Client: The target, a putative restriction endonuclease domain-containing protein from Cyanophyceae, is: MSIHLDDSPCLVLTSDIKVRLEEANCYYYPDIAVVCDEREINNTDDFILYPVLIIEVLSKSTESFDRGDKFSDYQTCPTLKEYILIHQNQRKIECHRREDSGVWQEQIYEAGDTVEFTSVGFQGSIASIYRKVPSLV

The starting nanobody is: QVQLVQSGGGLVQAGGSLRLSCAASVRSVLLLRAGWYRQAPGKQRELVADITLKGRTNYADSGKGRFTISRDNAKNTVYLQMNRLKPEDTAVYYCHADLLFSTEDEAWGQGTQVTVSS

Folding the sequences together gives this model.
Amino acid sequence: MSIHLDDSPCLVLTSDIKVRLEEANCYYYPDIAVVCDEREINNTDDFILYPVLIIEVLSKSTESFDRGDKFSDYQTCPTLKEYILIHQNQRKIECHRREDSGVWQEQIYEAGDTVEFTSVGFQGSIASIYRKVPSLV
Amino acid sequence: QVQLVQSGGGLVQAGGSLRLSCAASVRSVLLLRAGWYRQAPGKQRELVADITLKGRTNYADSGKGRFTISRDNAKNTVYLQMNRLKPEDTAVYYCHADLLFSTEDEAWGQGTQVTVSS
């Protein structure tokens, strides 16, 4: 089974688009956001409300904030299913996934692993994702 | 299959300007590092400029100071502004991008002729 978004109705958005977190009363510019909600697909605003997936590429200056207060604020977003942290200096991806109960669970992926972003049905090897990290930054 | 759709190009007199654009055919696939290569007859394809997702730019010496690469992430589109064009800029210009969330790791555009007359 091919796990990719080529034919997906979802929209992938990047760092120039901000996410409005209404309950936390804040905005964040994620490195990558995925929206699959019909309300977002035709949205022309410069912000989104209904992400399903957020990906942050960690830097030394942002790491504690991305794991701490930023993640806490994103947890208030009712549509968000996954919050992903990609390390730059080691082959490590932290995946935070919201269960149907509302509880967040962590899964760590390391070298040799196959990474899954279950919210959007994406699957890829750590090696393939890390080949692309230099193209992000 | 993801395609990079190019626009712009054409014939221009030396000293003139052209703007090239490049966008993915679908909105569910993300352009990461993206940019432009060019190939003149009898020569190897060479990098002109590229830009990362977060906006870090890289320019080949031949166009540095005259060419500006930019991106509009809301439109998932990359632009090359070419000013003060010279006859030696004549080539076919190809968009290239690394892709995320695609079956393919990268894609190329169809090519756009730029011709600079003296």
């Amino acid at each position: 089974m091919s796990i990719h978004l080529d034919d997906s109705p979802c929209l992938v958005l990047t760092s120039d688009i901000k996410v409005r977190l209404e309950e936390a009363n804040c905005y964040y510019y994620p490195d990558i956001a995925v929206v699959c909600d019909e309300r977002e697909i035709n949205n022309t605003d410069d912000f989104i409300l209904y992400p399903v997936l957020i990906i942050e590429v960690l830097s030394k200056s942002t790491e504690s904030f991305d794991r701490g207060d930023k993640f806490s604020d994103y947890q208030t977003c009712p549509t968000l299913k996954e919050y992903i942290l990609i390390h730059q200096n080691q082959r490590k991806i932290e995946c935070h996934r919201r269960e149907d109960s509302g509880v967040w669970q962590e899964q760590i992926y390391e070298a040799g692993d196959t990474v899954e972003f279950t919210s959007v049905g994406f699957q890829g090897s750590i090696a393939s994702i890390y080949r692309k990290v230099p193209s992000l930054v | 299959q993801v395609q990079l759709v190019q626009s712009g190009g054409g014939l221009v007199q030396a000293g003139g300007s052209l703007r090239l654009s490049c966008a993915a055919s679908v909105r569910s696939v993300l352009l990461l590092r993206a940019g432009w290569y060019r190939q003149a007859p009898g020569k190897q394809r060479e990098l002109v400029a590229d830009i990362t997702l977060k906006g870090r730019t890289n320019y080949a010496d031949s166009g540095k100071g005259r060419f500006t690469i930019s991106r509009d992430n809301a439109k998932n589109t990359v632009y090359l502004q070419m000013n003060r064009l010279k006859p030696e800029d004549t080539a076919v210009y190809y968009c290239h991008a690394d892709l995320l969330f695609s079956t393919e790791d990268e894609a190329w555009g169809q090519g756009t002729q730029v011709t600079v007359s003296s």

Where do they meet?

Consultant: The target site combines nonpolar strand residues such as Val12, Ile32 and Phe117, loop residues such as Leu5, Asp6 and Thr14, and the C-terminal stretch from Ser128 to Val137. Both chains are numbered sequentially, without an antibody scheme. All structures and binding changes here are computed, not measured.

Client: How does the binder mutation D105E, in CDR3, affect recognition?

Consultant: Predicted recognition is essentially the same. Asp105 forms a salt bridge with the target's Lys132. The longer glutamate keeps it and also reaches the target's Arg131, without evident benefit. The starting design stays.

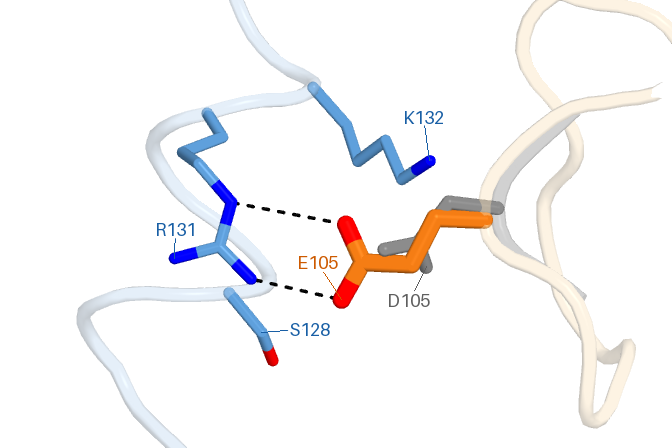
D105E beside target Ser128, Arg131 and Lys132, with the old side chain gray, the new one orange and target residues blue. Each close-up shows one of several predicted models, with close polar atoms joined by dashes; some don't hold up in repeat predictions, and the text doesn't count them.

Client: Summarise the binding consequence of L32G, in CDR1, with D105N.

Consultant: Greatly reduced binding is predicted, with no reliable placement on the target. Glycine removes the side chain that rests against target Lys132, Ser135 and Leu136, while asparagine removes the charge facing Lys132. Either could matter, and neither is kept.

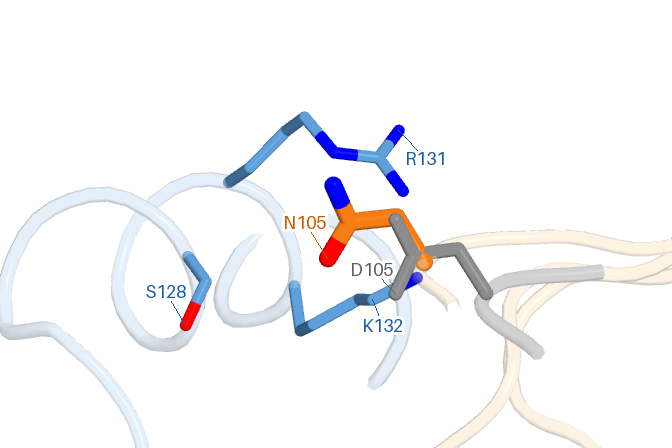
D105N with target Ser128, Arg131 and Lys132.

Client: Evaluate D105Q alone.

Consultant: It probably matches the starting design, which stays. Neutral glutamine replaces the salt bridge with hydrogen bonds to the target's Lys132. The charge seems dispensable, which casts suspicion on the preceding glycine, though asparagine is not tested alone.

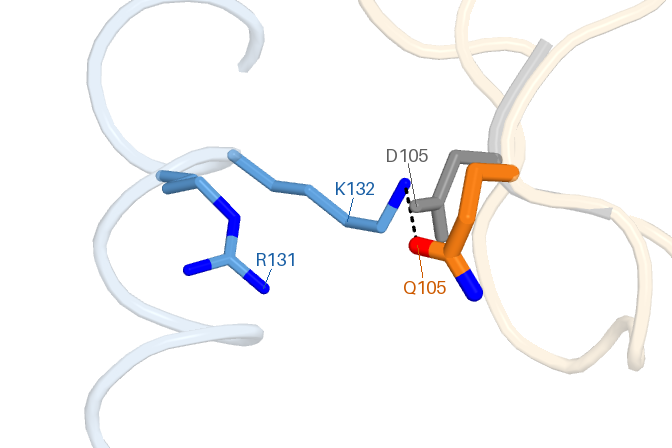
D105Q with target Arg131 and Lys132.

Client: How does R27W, in CDR1, stack up?

Consultant: Behind the starting design in the prediction, so it is dropped. Arg27 lies against target Leu11, pairs backbones with Val12 and hydrogen-bonds to the backbone of Ile41. A rigid ring may fit poorly where that flexible chain lies, but the variant's position is too uncertain to tell.

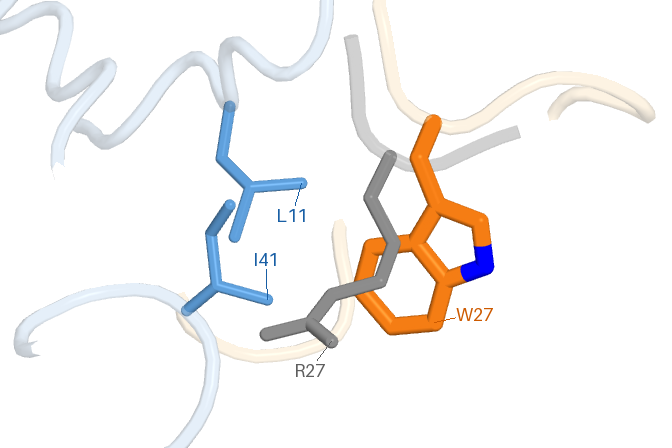
R27W with target Leu11 and Ile41.

Client: What does S102R, in CDR3, do to the bound state?

Consultant: Its modelled stability is about unaltered. Serine hydrogen-bonds to the target's Asp6; arginine forms a salt bridge there and bonds to the nearby target backbone. However, the binder's Glu104 now sits near Asp6, and repulsion may offset the gain. Serine stays.

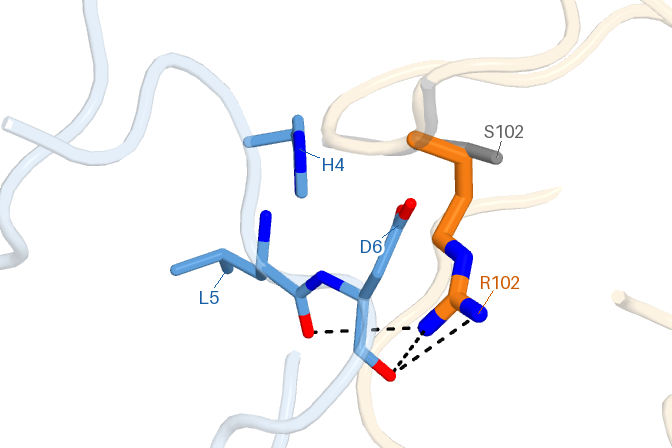
S102R with target His4, Leu5 and Asp6.

Client: Help me understand how T52H, in CDR2, affects recognition.

Consultant: Recognition is predicted to change little. Thr52 touches target Ser135 and Val137, whereas histidine finds no lasting partner, and the binder's Arg33 loses hydrogen bonds to the target backbone. These contacts may contribute little. The mutation is not adopted.

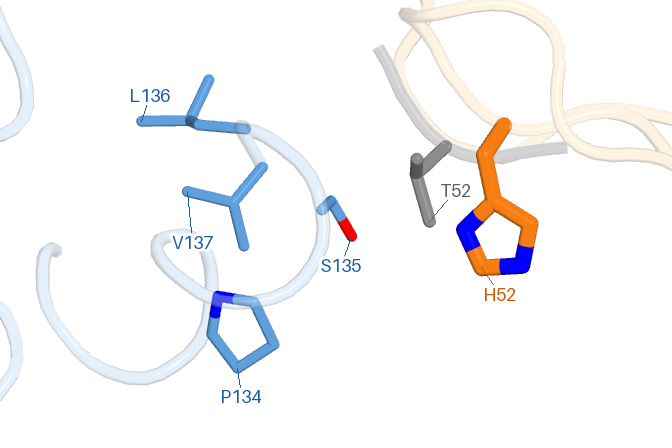
T52H with target Pro134, Ser135, Leu136 and Val137.

Client: What follows from L30M, L32S and F101R together?

Consultant: Much weaker predicted binding, with no dependable complex. The binder's Leu30 covers target Val12, Thr14 and Ile32, and its Phe101 nestles among target Leu5, Val12, Val34, Phe117 and Phe122. Putting a charge in that oily pocket is a plausible cause, but both leucines change too. All are discarded.

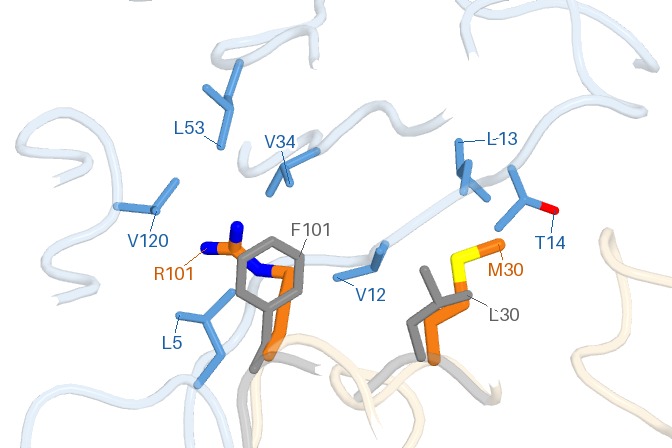
F101R and L30M laid onto the earlier design's pose, with target residues including Leu5, Val12, Thr14 and Val34.

Client: Evaluate R56I, in CDR2, with T103S, in CDR3.

Consultant: The pair is predicted to outperform the starting design by a wide margin, becoming the best design so far. Isoleucine gives up arginine's hydrogen bond to the backbone of target Val137. Serine retains threonine's packing on target His4 and hydrogen bonds to Asp6. Elsewhere, the binder's Leu100 gains contact with target Lys132, while other contacts fade. This does not explain so large a gain, and neither mutation can be credited alone.

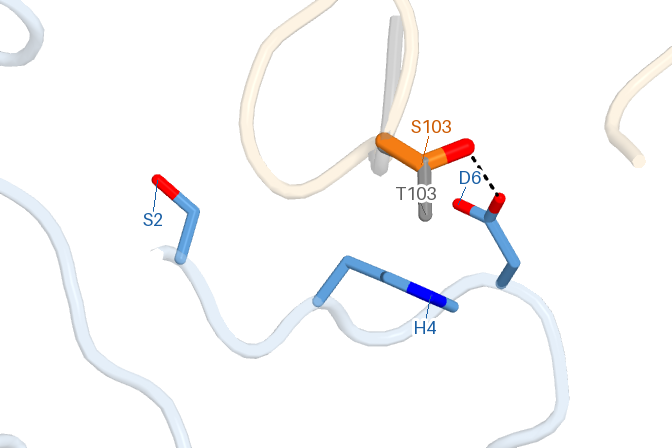
T103S with target Ser2, His4 and Asp6.

Client: How does R27Y compare with that design?

Consultant: Far behind on predicted binding, and it is rejected. Arginine's contacts with target Leu11, Val12 and Ile41 give way to an uncertain placement. Together with tryptophan, this suggests that aromatic rings suit the position poorly.

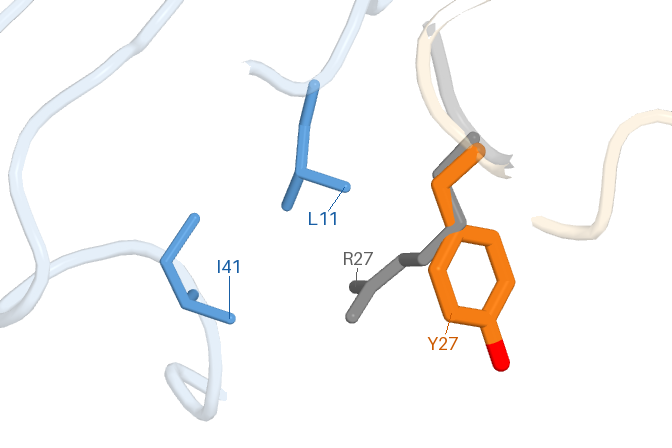
R27Y with target Leu11 and Ile41.

Client: How do L30Y, L32E and L99H affect the bound state?

Consultant: It is strongly destabilised in the prediction, with no trustworthy arrangement. Tyrosine may crowd the target surface around Val12 and Ile32, and glutamate puts a charge where leucine packs on target Lys132 and Ser135. Leu99, in CDR3, binds target Lys132 through its backbone, so histidine's effect is unclear. Their contributions cannot be separated, and none is kept.

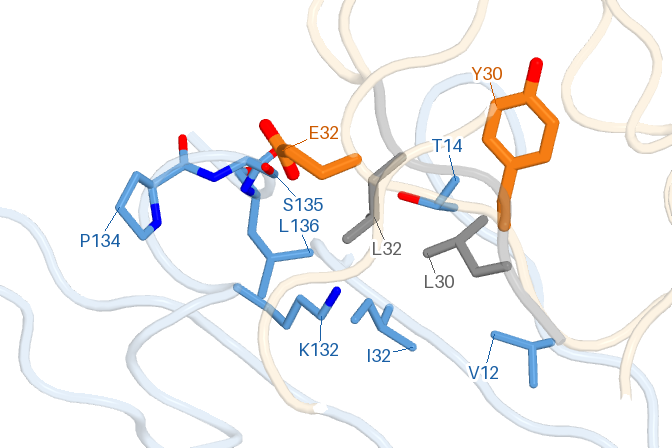
L30Y and L32E laid onto the earlier design's pose, with target residues including Val12, Ile32, Lys132 and Ser135.

Client: And how does L32P affect recognition?

Consultant: Predicted recognition improves, making this the best design so far. Proline keeps leucine's contacts with target Lys132 and Ser135 and regains Leu136, which the binder's Leu100 now touches too. Its compact ring may let the loops settle closer, although binder Arg27 and Ser28 each lose a hydrogen bond.

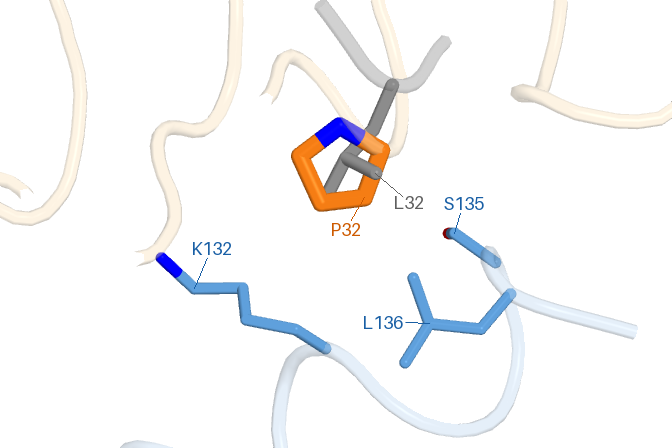
L32P with target Lys132, Ser135 and Leu136.

Client: Summarise the consequence of P32T, L53V and L99V.

Consultant: Enhanced binding is predicted, and all carry forward in the best design so far. Threonine touches only Lys132 of proline's target partners. In CDR2, Leu53 rests on target Thr14; the shorter valine also packs on Ser135 and Leu136 and hydrogen-bonds to Ser135 through its backbone. Val99 preserves the backbone bond to target Lys132. A closer CDR2 fit could explain the gain, but no mutation is isolated.

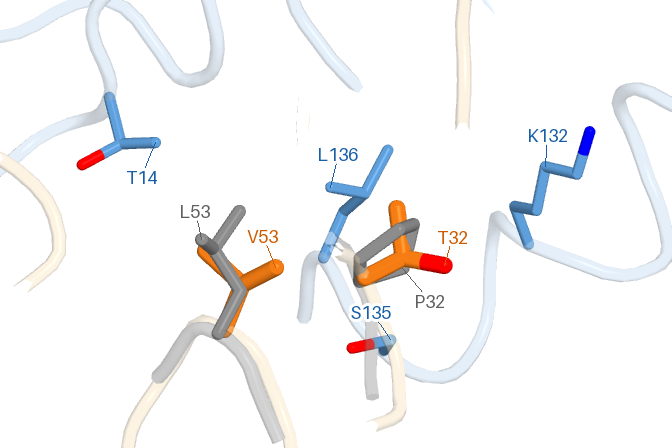
L53V and P32T with target Thr14, Lys132, Ser135 and Leu136.

Client: Evaluate I56V.

Consultant: It probably matches the best design so far. Isoleucine only grazes the target's Val137 and valine makes no persistent contact, so little seems at stake in this trim. Isoleucine stays.

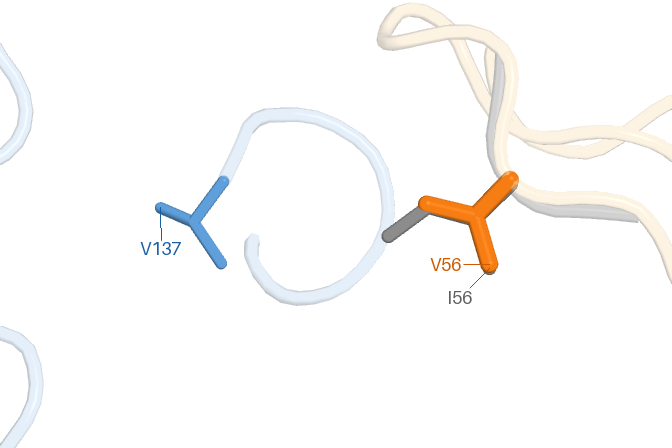
I56V with target Val137.

Client: How does D98W, in CDR3, stack up?

Consultant: Roughly level in the prediction. Aspartate forms a salt bridge with target Arg131 and touches Lys132. Tryptophan lies against both long side chains, perhaps replacing charge attraction with packing. Aspartate stays.

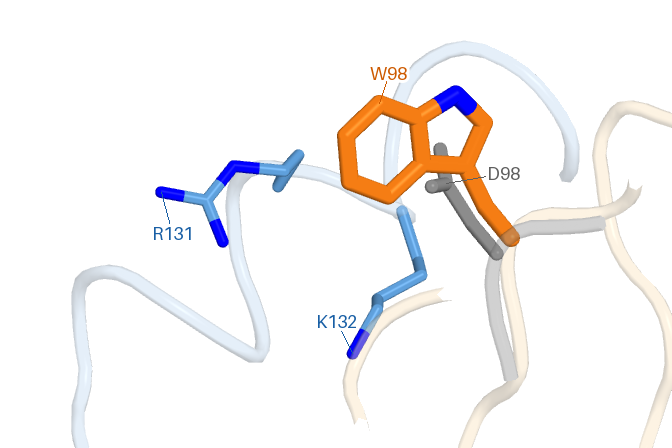
D98W with target Arg131 and Lys132.

Client: How would you characterise I56H with S102Y?

Consultant: The modelled bound state is destabilised, so neither is kept. Histidine, like isoleucine, just brushes target Val137. Tyrosine gains a backbone bond to target His4 but merely packs on Asp6, to which serine hydrogen-bonds, and the binder's Ser103 loses its bonds to Asp6 too. That loss is a likely cause, though histidine may contribute.

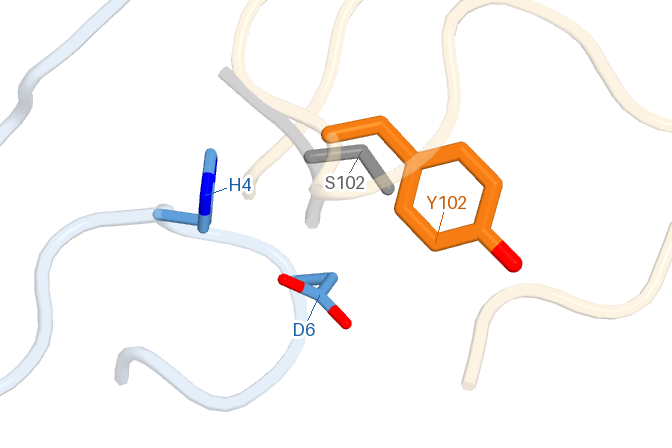
S102Y with target His4 and Asp6.

Client: Which design is best overall?

Consultant: The one carrying L32T, L53V, R56I, L99V and T103S. It is predicted to bind far better than the start, with a confidently modelled interface: QVQLVQSGGGLVQAGGSLRLSCAASVRSVLLTRAGWYRQAPGKQRELVADITVKGITNYADSGKGRFTISRDNAKNTVYLQMNRLKPEDTAVYYCHADVLFSSEDEAWGQGTQVTVSS

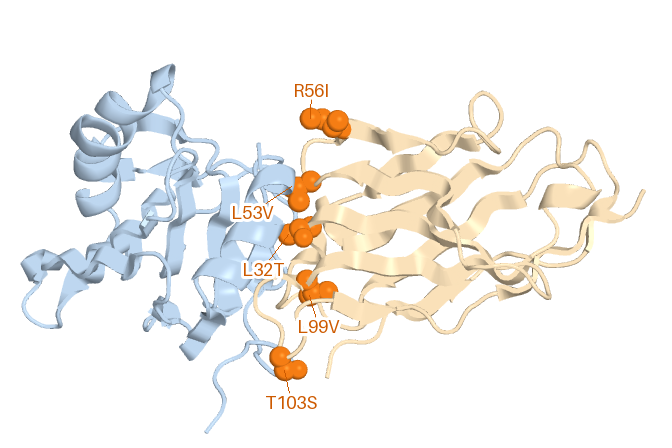
The whole final complex, target pale blue and binder pale orange, with side chains that differ from the start as orange spheres.

Client: What does this target want from a binder?

Consultant: The predictions favor Phe101 in the target's nonpolar pocket, Leu30 against target Thr14 and Ile32, and Arg27 along target Leu11, though the first two are only changed alongside other mutations. They favor hydrogen-bond donors at binder positions 102 and 103 that can engage target Asp6. Facing the target's C-terminal stretch, the stronger designs have compact proline or threonine at 32, and the best has valine at 53. Binder Lys54 pairs with target Asp31, but is untested.

Binder positions 98 and 105, near target Arg131 and Lys132, each tolerate a neutral replacement, and isoleucine or valine serves at 56. The predictions argue against aromatics at 27 and, less certainly because they come in combinations, against a charge at 101, tyrosine at 30 or 102, and glycine, serine or glutamate at 32.